The target is small ribosomal subunit protein bS20 from Bacillota.

Target sequence: MANTKSAIKRAKTARKRQLRNASYKSAMKTAIKKFEAALAAGDRENLEATYRKAIRLIDKVATKGVIHPNTRDRKKSKLARKLNQALA

Starting nanobody, numbered sequentially along the chain: EVQLVESGGGLVQAGGSLGLSCSASGLVSSIISRGWYRQAPGKQREFVARIHTLLPTEYADTVKGRFTISRDNAKNTVYLQMNSLKPEDTAVYYCSSKRLYKADYWGQGTLVTVSS

Co-folded model of the target and the binder:
Amino acid sequence: MANTKSAIKRAKTARKRQLRNASYKSAMKTAIKKFEAALAAGDRENLEATYRKAIRLIDKVATKGVIHPNTRDRKKSKLARKLNQALA
Amino acid sequence: EVQLVESGGGLVQAGGSLGLSCSASGLVSSIISRGWYRQAPGKQREFVARIHTLLPTEYADTVKGRFTISRDNAKNTVYLQMNSLKPEDTAVYYCSSKRLYKADYWGQGTLVTVSS
């Protein structure tokens, strides 16, 4: 018979990890939106900080296993392309 | 406004080395990318190298391994170190600077001649 106390503890730990991962993903999405807003506004002053934070959080979310490395690379490439298009 | 001044061009023998400089003055804080282009007689201007504040450094395939772009932020200057020069590198070299959503700034160019 499986240990019911051990199963309950594993379920609680899994739920806590799920909530933490969702928080990381939300922070990543917010950082991306802030960069995109700074870029659209031509806000040079905030552009560097928002870009670097978005890249940092994309990498962090991938390190936590919330997104696949391929998704990480695709998201970073998309931000770089947007920046390059604004340079043209 | 931003003004760009190239220097360091001259005559060098094949296999030699030459360093170019591009100083920027004026509203330099608006610049987020700086680069070098070149135009040989009878040819269209071509990309050589670009250094960015936020993006990876880029090189044309024809210069990779031989040329190195670098910057000195305190002097608002970008450099192009050219090694293992070939006659095909003979061109007028232009410095450029990029801003968001604006036309590029260009220098007047500096002539590099590589003799065989």
């Amino acid at each position: 018979m499986a240990n019911t106390k051990s199963a309950i503890k594993r379920a609680k730990t899994a739920r806590k990890r799920q909530l933490r991962n969702a928080s990381y993903k939300s922070a990543m999405k917010t950082a991306i939106k802030k960069f995109e807003a700074a870029l659209a506004a031509g806000d040079r002053e905030n552009l560097e900080a928002t870009y670097r934070k978005a890249i940092r959080l994309i990498d962090k979310v991938a390190t936590k296993g919330v997104i696949h490395p391929n998704t990480r690379d695709r998201k970073k490439s998309k931000l770089a392309r947007k920046l390059n298009q604004a340079l043209a | 406004e931003v003004q760009l001044v190239e220097s360091g061009g001259g005559l060098v023998q094949a296999g030699g080395s030459l360093g170019l400089s591009c100083s920027a003055s004026g509203l330099v804080s608006s610049i987020i990318s700086r680069g070098w282009y070149r135009q040989a007689p009878g040819k269209q201007r071509e990309f050589v190298a670009r250094i960015h504040t936020l993006l990876p450094t880029e090189y044309a395939d024809t210069v990779k391994g031989r040329f190195t772009i670098s910057r000195d932020n305190a002097k608002n200057t970008v450099y192009l170190q050219m090694n293992s020069l070939k006659p095909e590198d003979t061109a007028v070299y232009y410095c450029s600077s990029k801003r968001l959503y604006k036309a590029d700034y260009w220098g007047q160019g500096t002539l590099v001649t590589v003799s065989s």

All structures and binding outcomes here are computed predictions, not measurements.

## Design 1: I32M, R99E, Y101D

The predicted annotation for I32M, R99E and Y101D together is affinity-reducing. In the starting binder, our first template, I32 in CDR1 rests against target R44 and L87. In CDR3, R99 grazes target A86 and L87, while Y101 hydrogen-bonds to the backbones of L39 and A86. The variant cannot be placed reliably. Removing the ring and adding negative charges may both matter, but their effects cannot be separated.

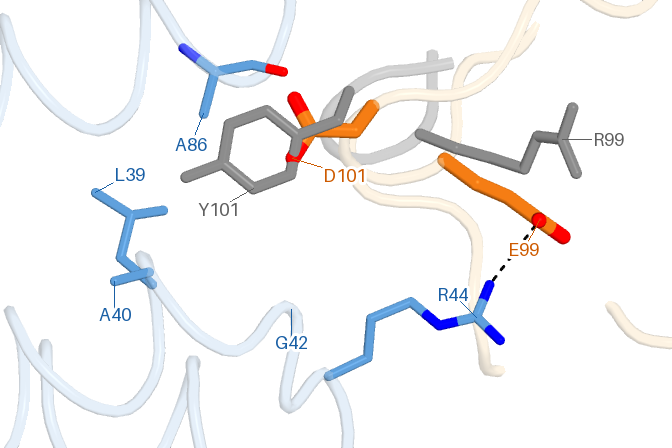
Binder substitutions Y101D and R99E near target L39, R44 and A86, with old side chains gray, new ones orange and target residues blue. These views use one predicted model apiece and draw its polar contacts as dashes; the description keeps to bonds found in a majority of the models.

## Design 2: L54A

Carrying L54A, the binder is predicted to be weaker than the template. L54 in CDR2 nestles among the target's helical residues L47, E48, Y51, R52 and L83. Alanine keeps only a methyl group, and no dependable binding mode emerges. We can infer that leucine's nonpolar bulk helps cover this patch, which includes the carbon stems of charged residues.

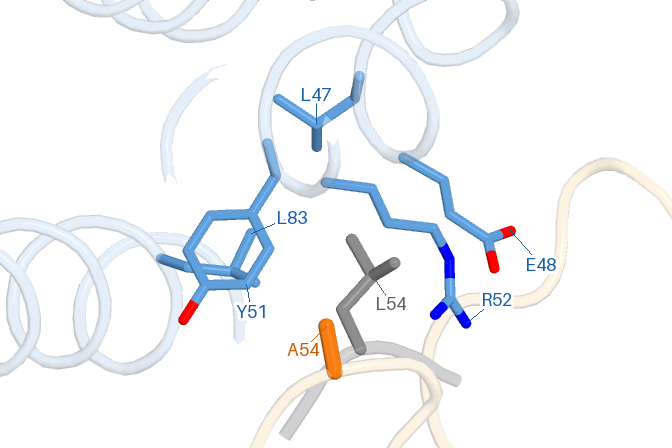
Binder L54A beside target L47, E48, Y51, R52 and L83.

## Design 3: H52I, R99E

Here H52I and R99E lower predicted binding. Binder H52 in CDR2 only brushes target L87, and R99 is similarly peripheral. The variant's placement is uncertain, and such light contacts do not explain the loss. The starting binder remains the template.

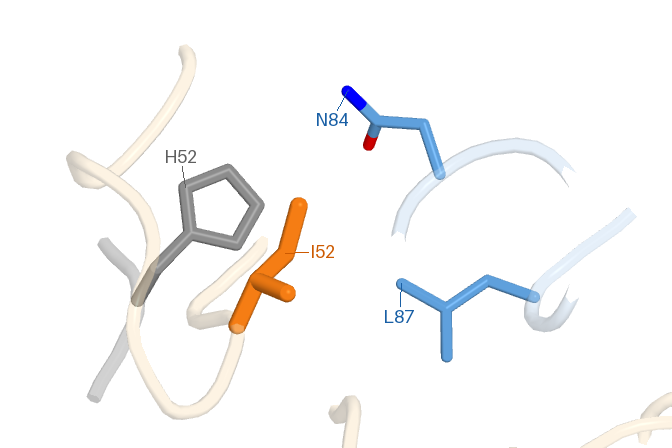
Binder H52I near target N84 and L87.

## Design 4: I32T

Against the template, the I32T variant loses on predicted affinity. Threonine keeps isoleucine's branching but is smaller and more polar, and no clear pose replaces the old contacts with target R44 and L87. In this background, position 32 may need more bulk than threonine offers.

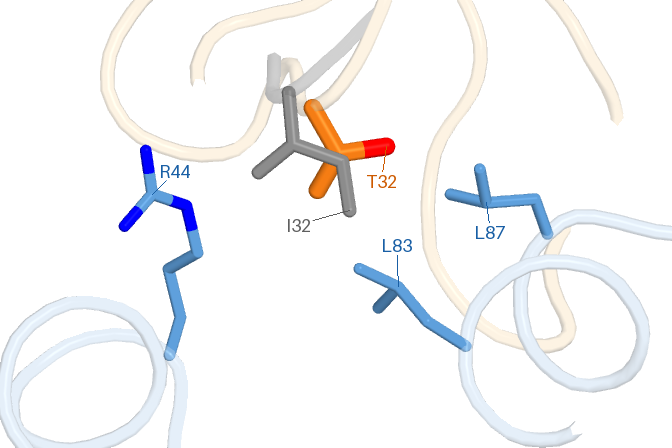
Binder I32T, laid onto the template's pose, near target R44, L83 and L87.

## Design 5: S33N, L100N, Y101N

For S33N, L100N and Y101N, the computed annotation is affinity-reducing. In the template, S33 in CDR1 skims target L87, L100 in CDR3 lies against G42, L47 and A86, and Y101 bonds to the target backbone. With asparagine at all three, the complex is poorly defined. Polar amides plausibly cover this largely nonpolar surface badly, though no single substitution can be blamed.

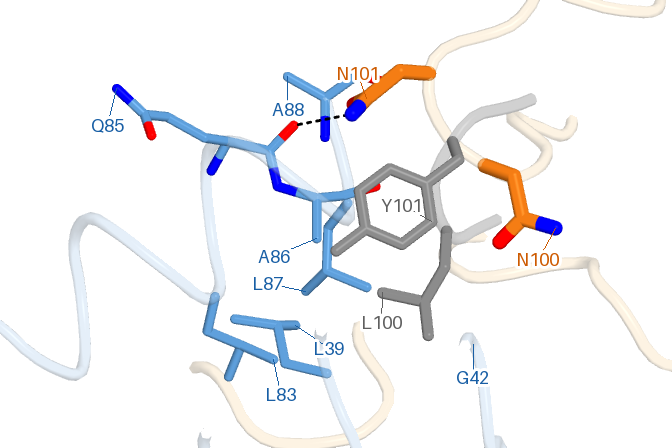
Binder Y101N and L100N near target L39, G42, A86 and L87.

## Design 6: I32Y, H52I, R99E

With I32Y, H52I and R99E, the binder is expected to be stronger than the template. The pose shifts. Binder I52 now sits against target N84 and L87, a nonpolar contact that suits isoleucine, while Y32 only grazes L87 and E99 lightly touches R44 and L87. Elsewhere, binder S29 meets target R44, and I31 meets L47 and E48. In exchange, the binder gives up the T53 hydrogen bond to target R52, the L54 contact with L47 and the Y101 backbone bond to A86.

Compare design 3, which differs only in lacking I32Y. Tyrosine makes the difference in this combination, perhaps by favoring the new pose, since it contributes little direct contact. This design becomes the template.

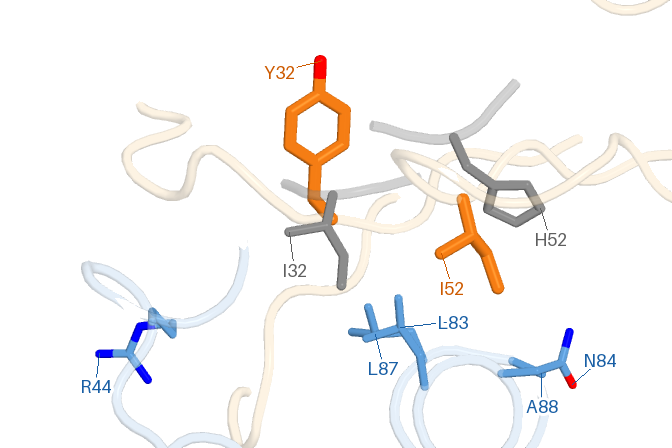
Binder H52I and I32Y near target R44, L83, N84 and L87.

## Design 7: S33M

Here S33M sharply lowers predicted binding. In the new template, binder S33 lies against target L87 and hydrogen-bonds to its backbone. Methionine is longer and has no hydroxyl, and the variant finds no convincing pose. A small hydrogen-bonding side chain seems to suit this spot near the end of the target chain.

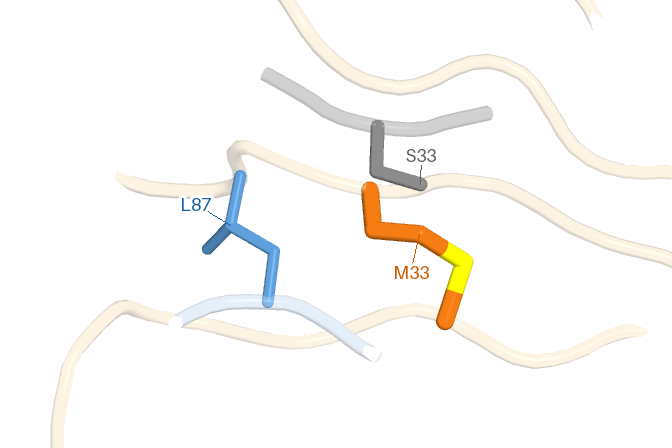
Binder S33M beside target L87.

## Design 8: K102R

Against the template, the K102R variant roughly ties on predicted affinity. K102 in CDR3 leans on target R44, bringing like charges close together. Arginine keeps both the contact and the positive charge, and binder Y101 picks up a contact with target A41. The exchange appears tolerated but is not carried forward.

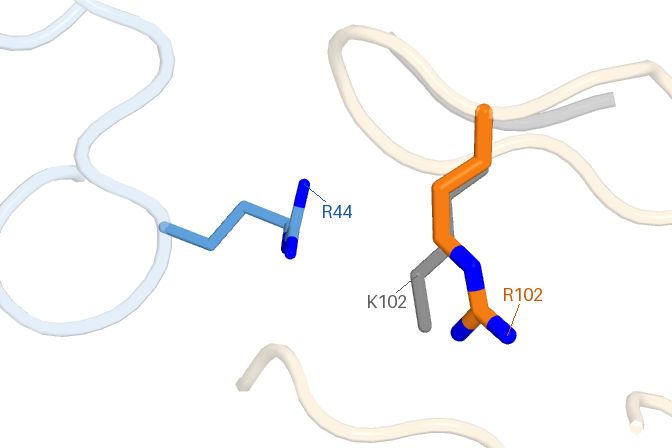
Binder K102R beside target R44.

## Design 9: I31F, L100F

The predicted annotation for I31F with L100F is strongly affinity-reducing. I31 in CDR1 fits against target L47, E48 and L83. Binder L100 contacts target L39, G42 and R44, with a backbone hydrogen bond to R44. The variant has no reliable placement. Phenylalanine is also hydrophobic, so shape is the likelier problem: a rigid ring may crowd either site.

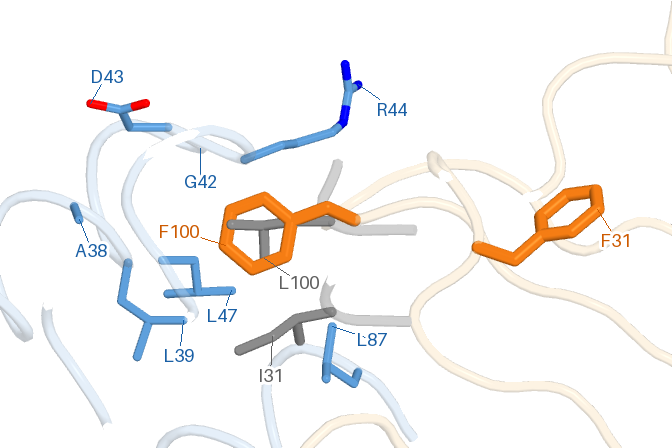
Binder L100F and I31F near target L39, G42, R44 and L47.

## Design 10: Y32F, I52L, E58T

Carrying Y32F, I52L and E58T, the binder is predicted to be much weaker than the template. Y32F removes a hydroxyl from a residue that just reaches target L87. I52L moves a branch point beside N84 and L87, and E58T shortens a CDR2 side chain that hydrogen-bonds to N84. The pose becomes uncertain. Two substitutions affect partners of N84, which suggests a sensitive site without identifying the cause.

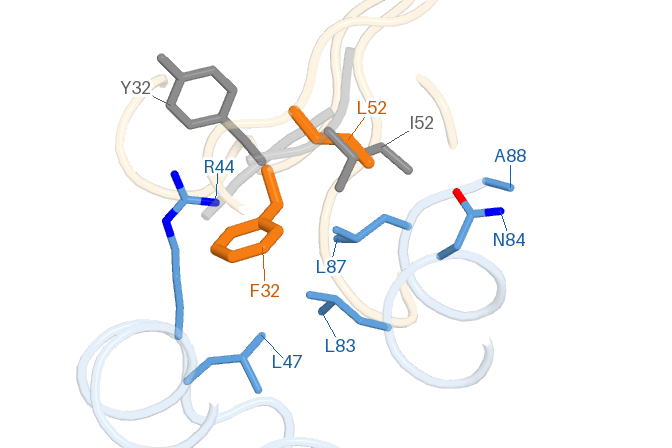
Binder I52L and Y32F near target R44, L83, N84 and L87.

## Design 11: R50P

Here R50P greatly lowers predicted binding. Binder R50, at the start of CDR2, touches the target's terminal A88, and the proline variant cannot be positioned with confidence. Proline removes the long side chain, restricts the backbone and lacks an amide hydrogen, so it may also distort the strand supporting CDR2.

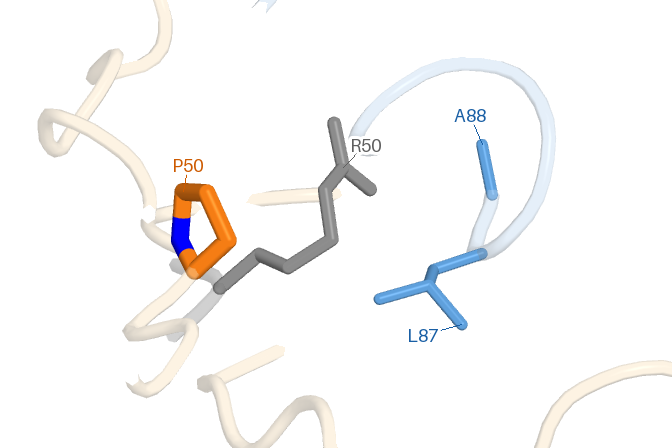
Binder R50P near target L87 and A88.

## Design 12: S33A, K102A

Against the template, the variant with S33A and K102A loses heavily on predicted affinity. Alanine removes the serine hydroxyl beside the backbone of target L87 and most of the lysine that lies along R44. No trustworthy pose remains. Any relief of charge repulsion is apparently outweighed, although we cannot tell which truncation costs more.

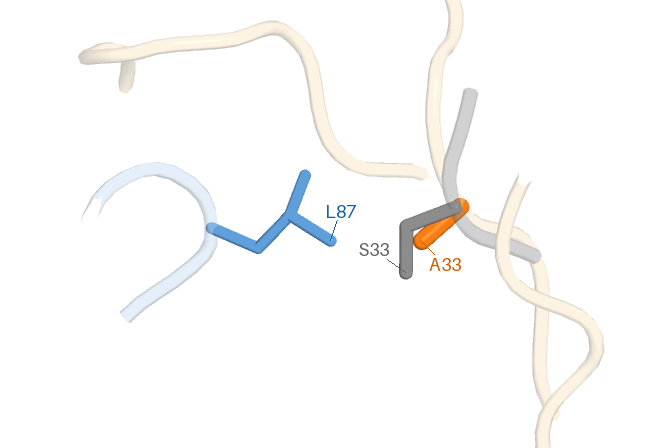
Binder S33A beside target L87.

## Design 13: I52N, E99R, A103P

For I52N, E99R and A103P, the computed annotation is strongly affinity-reducing. I52N puts a polar group where isoleucine covers target N84 and L87. E99R restores a positive charge near target R44, and A103P constrains CDR3 at a position with no lasting target contact. The binding mode is unresolved, and any of the three could be responsible.

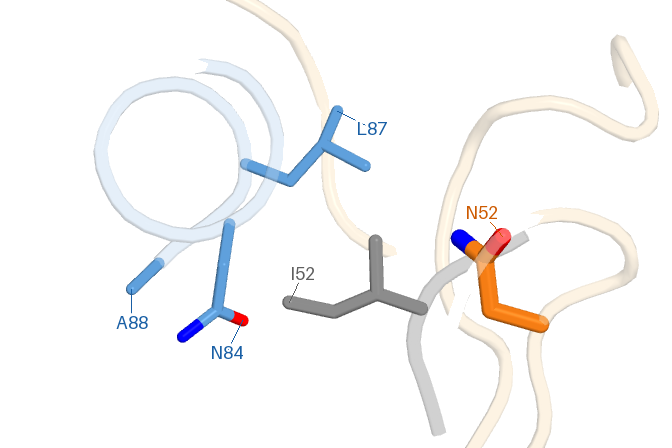
Binder I52N near target N84, L87 and A88.

## Design 14: R34M

Carrying R34M, the binder is predicted to be stronger than the template. Position 34, at the end of CDR1, makes no persistent target contact as either arginine or methionine, so contacts do not explain the gain. Removing a positive charge might help against this basic target, or methionine might support the neighboring loops. R34M joins the template.

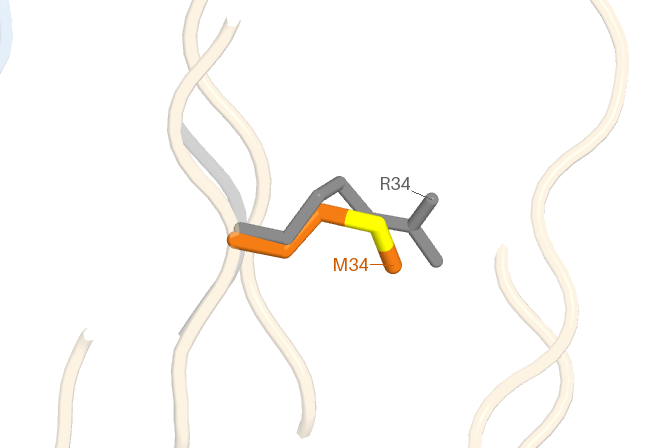
Binder R34M, with no target residue close enough to be drawn.

## Design 15: S33A, I52Y

Here S33A and I52Y lower predicted binding substantially. Both positions face target L87: binder S33 bonds to its backbone, while I52 contacts it along with N84. One substitution removes a hydroxyl, the other adds a bulky ring, and the pose is left in doubt. Every design that replaces S33 has fared worse, although only S33M tests that position alone.

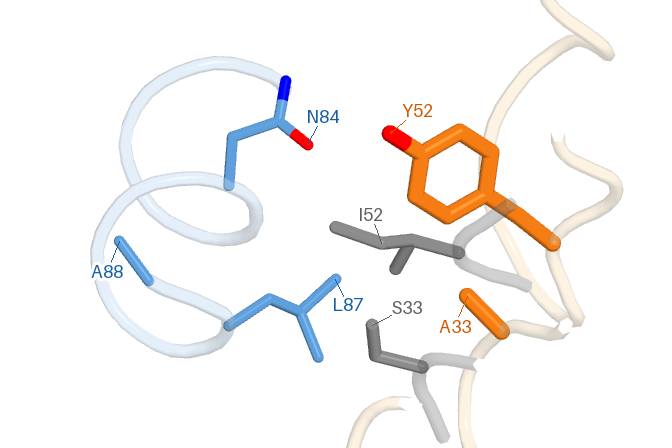
Binder I52Y and S33A near target N84, L87 and A88.

## Design 16: L55I, L100F

Against the template, the variant with L55I and L100F loses by a wide margin on predicted affinity. L55 in CDR2 lies along the target helix at A80, L83 and N84, and isoleucine would branch closer to the binder's backbone. L100F again puts a ring by target L39, G42 and R44. No credible pose results. Its recurrence from design 9 makes L100F a suspect, but neither design isolates it.

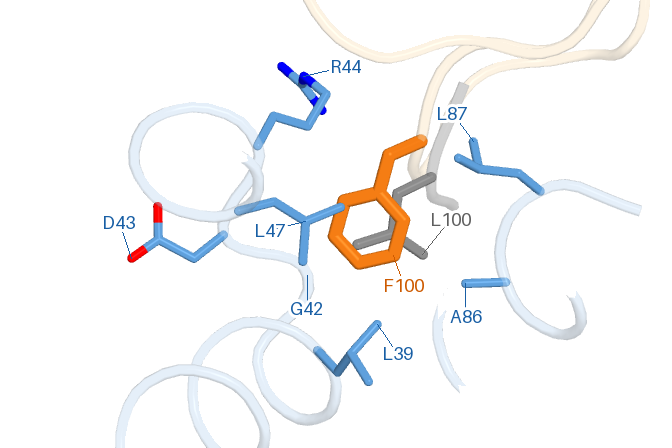
Binder L100F near target L39, G42, R44 and L47.

## Design 17: Y101T, K102R

The predicted annotation for Y101T with K102R is affinity-enhancing. In the template, binder Y101 contacts target G42 and hydrogen-bonds to the backbone of A40. T101 bonds to target R44 instead, while R102 keeps the lysine's contact with that same arginine. Because K102R alone is about neutral on the earlier template, Y101T is the likelier source of the gain, though the two may cooperate. Threonine's short side chain and hydroxyl plausibly suit a close approach to R44. Both substitutions enter the template.

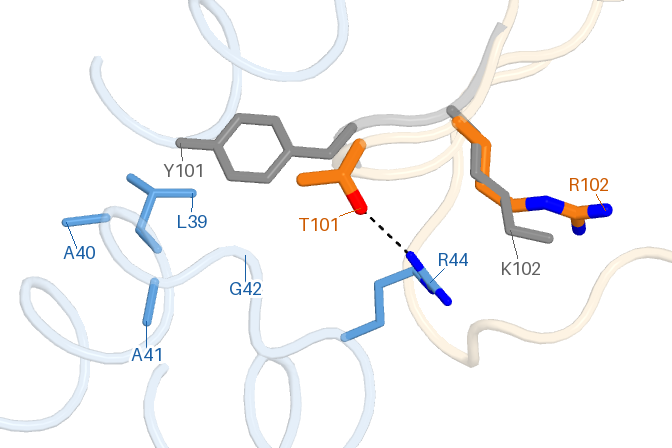
Binder Y101T and K102R near target A40, G42 and R44.

## Design 18: L100Y

Carrying L100Y, the binder is expected to be weaker than the template. Binder L100 contacts target L39, G42, R44 and L47. Tyrosine retains L39, G42 and L47, reaches A86 and hydrogen-bonds to the backbone of L39. However, it loses both the contact with R44 and the backbone bond to it, and binder S29 also parts from R44. The new interactions seem not to repay this loosened hold, so leucine stays.

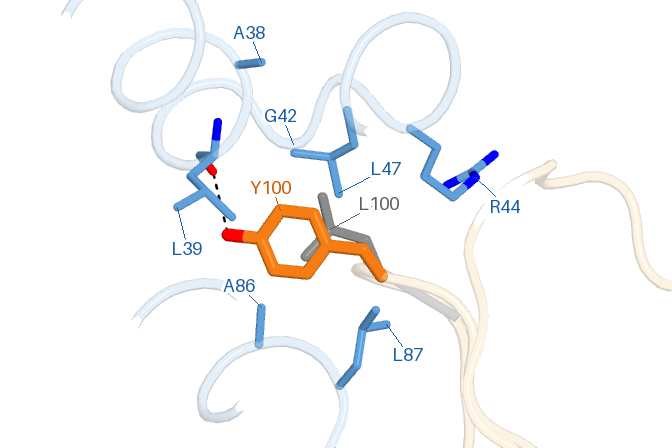
Binder L100Y near target L39, G42, R44, L47 and A86.

## What the predictions favor

The best overall is design 17, which carries I32Y, R34M, H52I, R99E, Y101T and K102R. It has a confidently modelled interface and is predicted to bind far better than the starting nanobody.

Final sequence: EVQLVESGGGLVQAGGSLGLSCSASGLVSSIYSMGWYRQAPGKQREFVARIITLLPTEYADTVKGRFTISRDNAKNTVYLQMNSLKPEDTAVYYCSSKELTRADYWGQGTLVTVSS

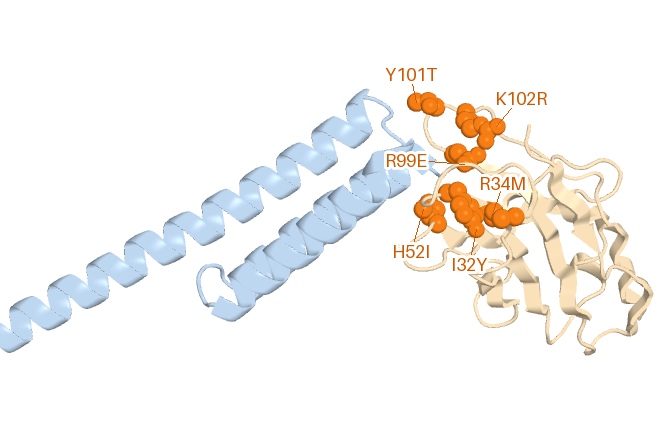
The whole final complex, with the target pale blue, the binder pale orange and side chains that differ from the start shown as orange spheres.

The predictions favor branched aliphatic side chains over the target's helical surface. Binder I31 covers target L47, E48 and L83, while L54 meets Y51 and R52, L55 meets A80, L83 and N84, and I52 meets N84 and L87. Binder L100 fits the region formed by target L39, G42, R44 and L47.

Around this core, they favor well-placed polar groups. Binder S30 hydrogen-bonds to target E48, S33 to the backbone of L87, E58 to N84, and T101 to R44. Target R44 also engages binder S29, R102 and the backbone of L100, while the long side chains of binder K98 and R50 rest against target L87 and A88, respectively. Tyrosine at binder position 32, alongside I52 and E99, and methionine at 34 are favored despite little or no direct contact.

The clearest things to avoid in the binder are trimming L54 to alanine, replacing S33 with a long nonpolar side chain, putting proline at 50 and loosening the hold on target R44 with tyrosine at 100. Phenylalanine at 31 or 100 and replacements for I52, L55 or E58 also look unfavorable, but that evidence comes only from combined substitutions.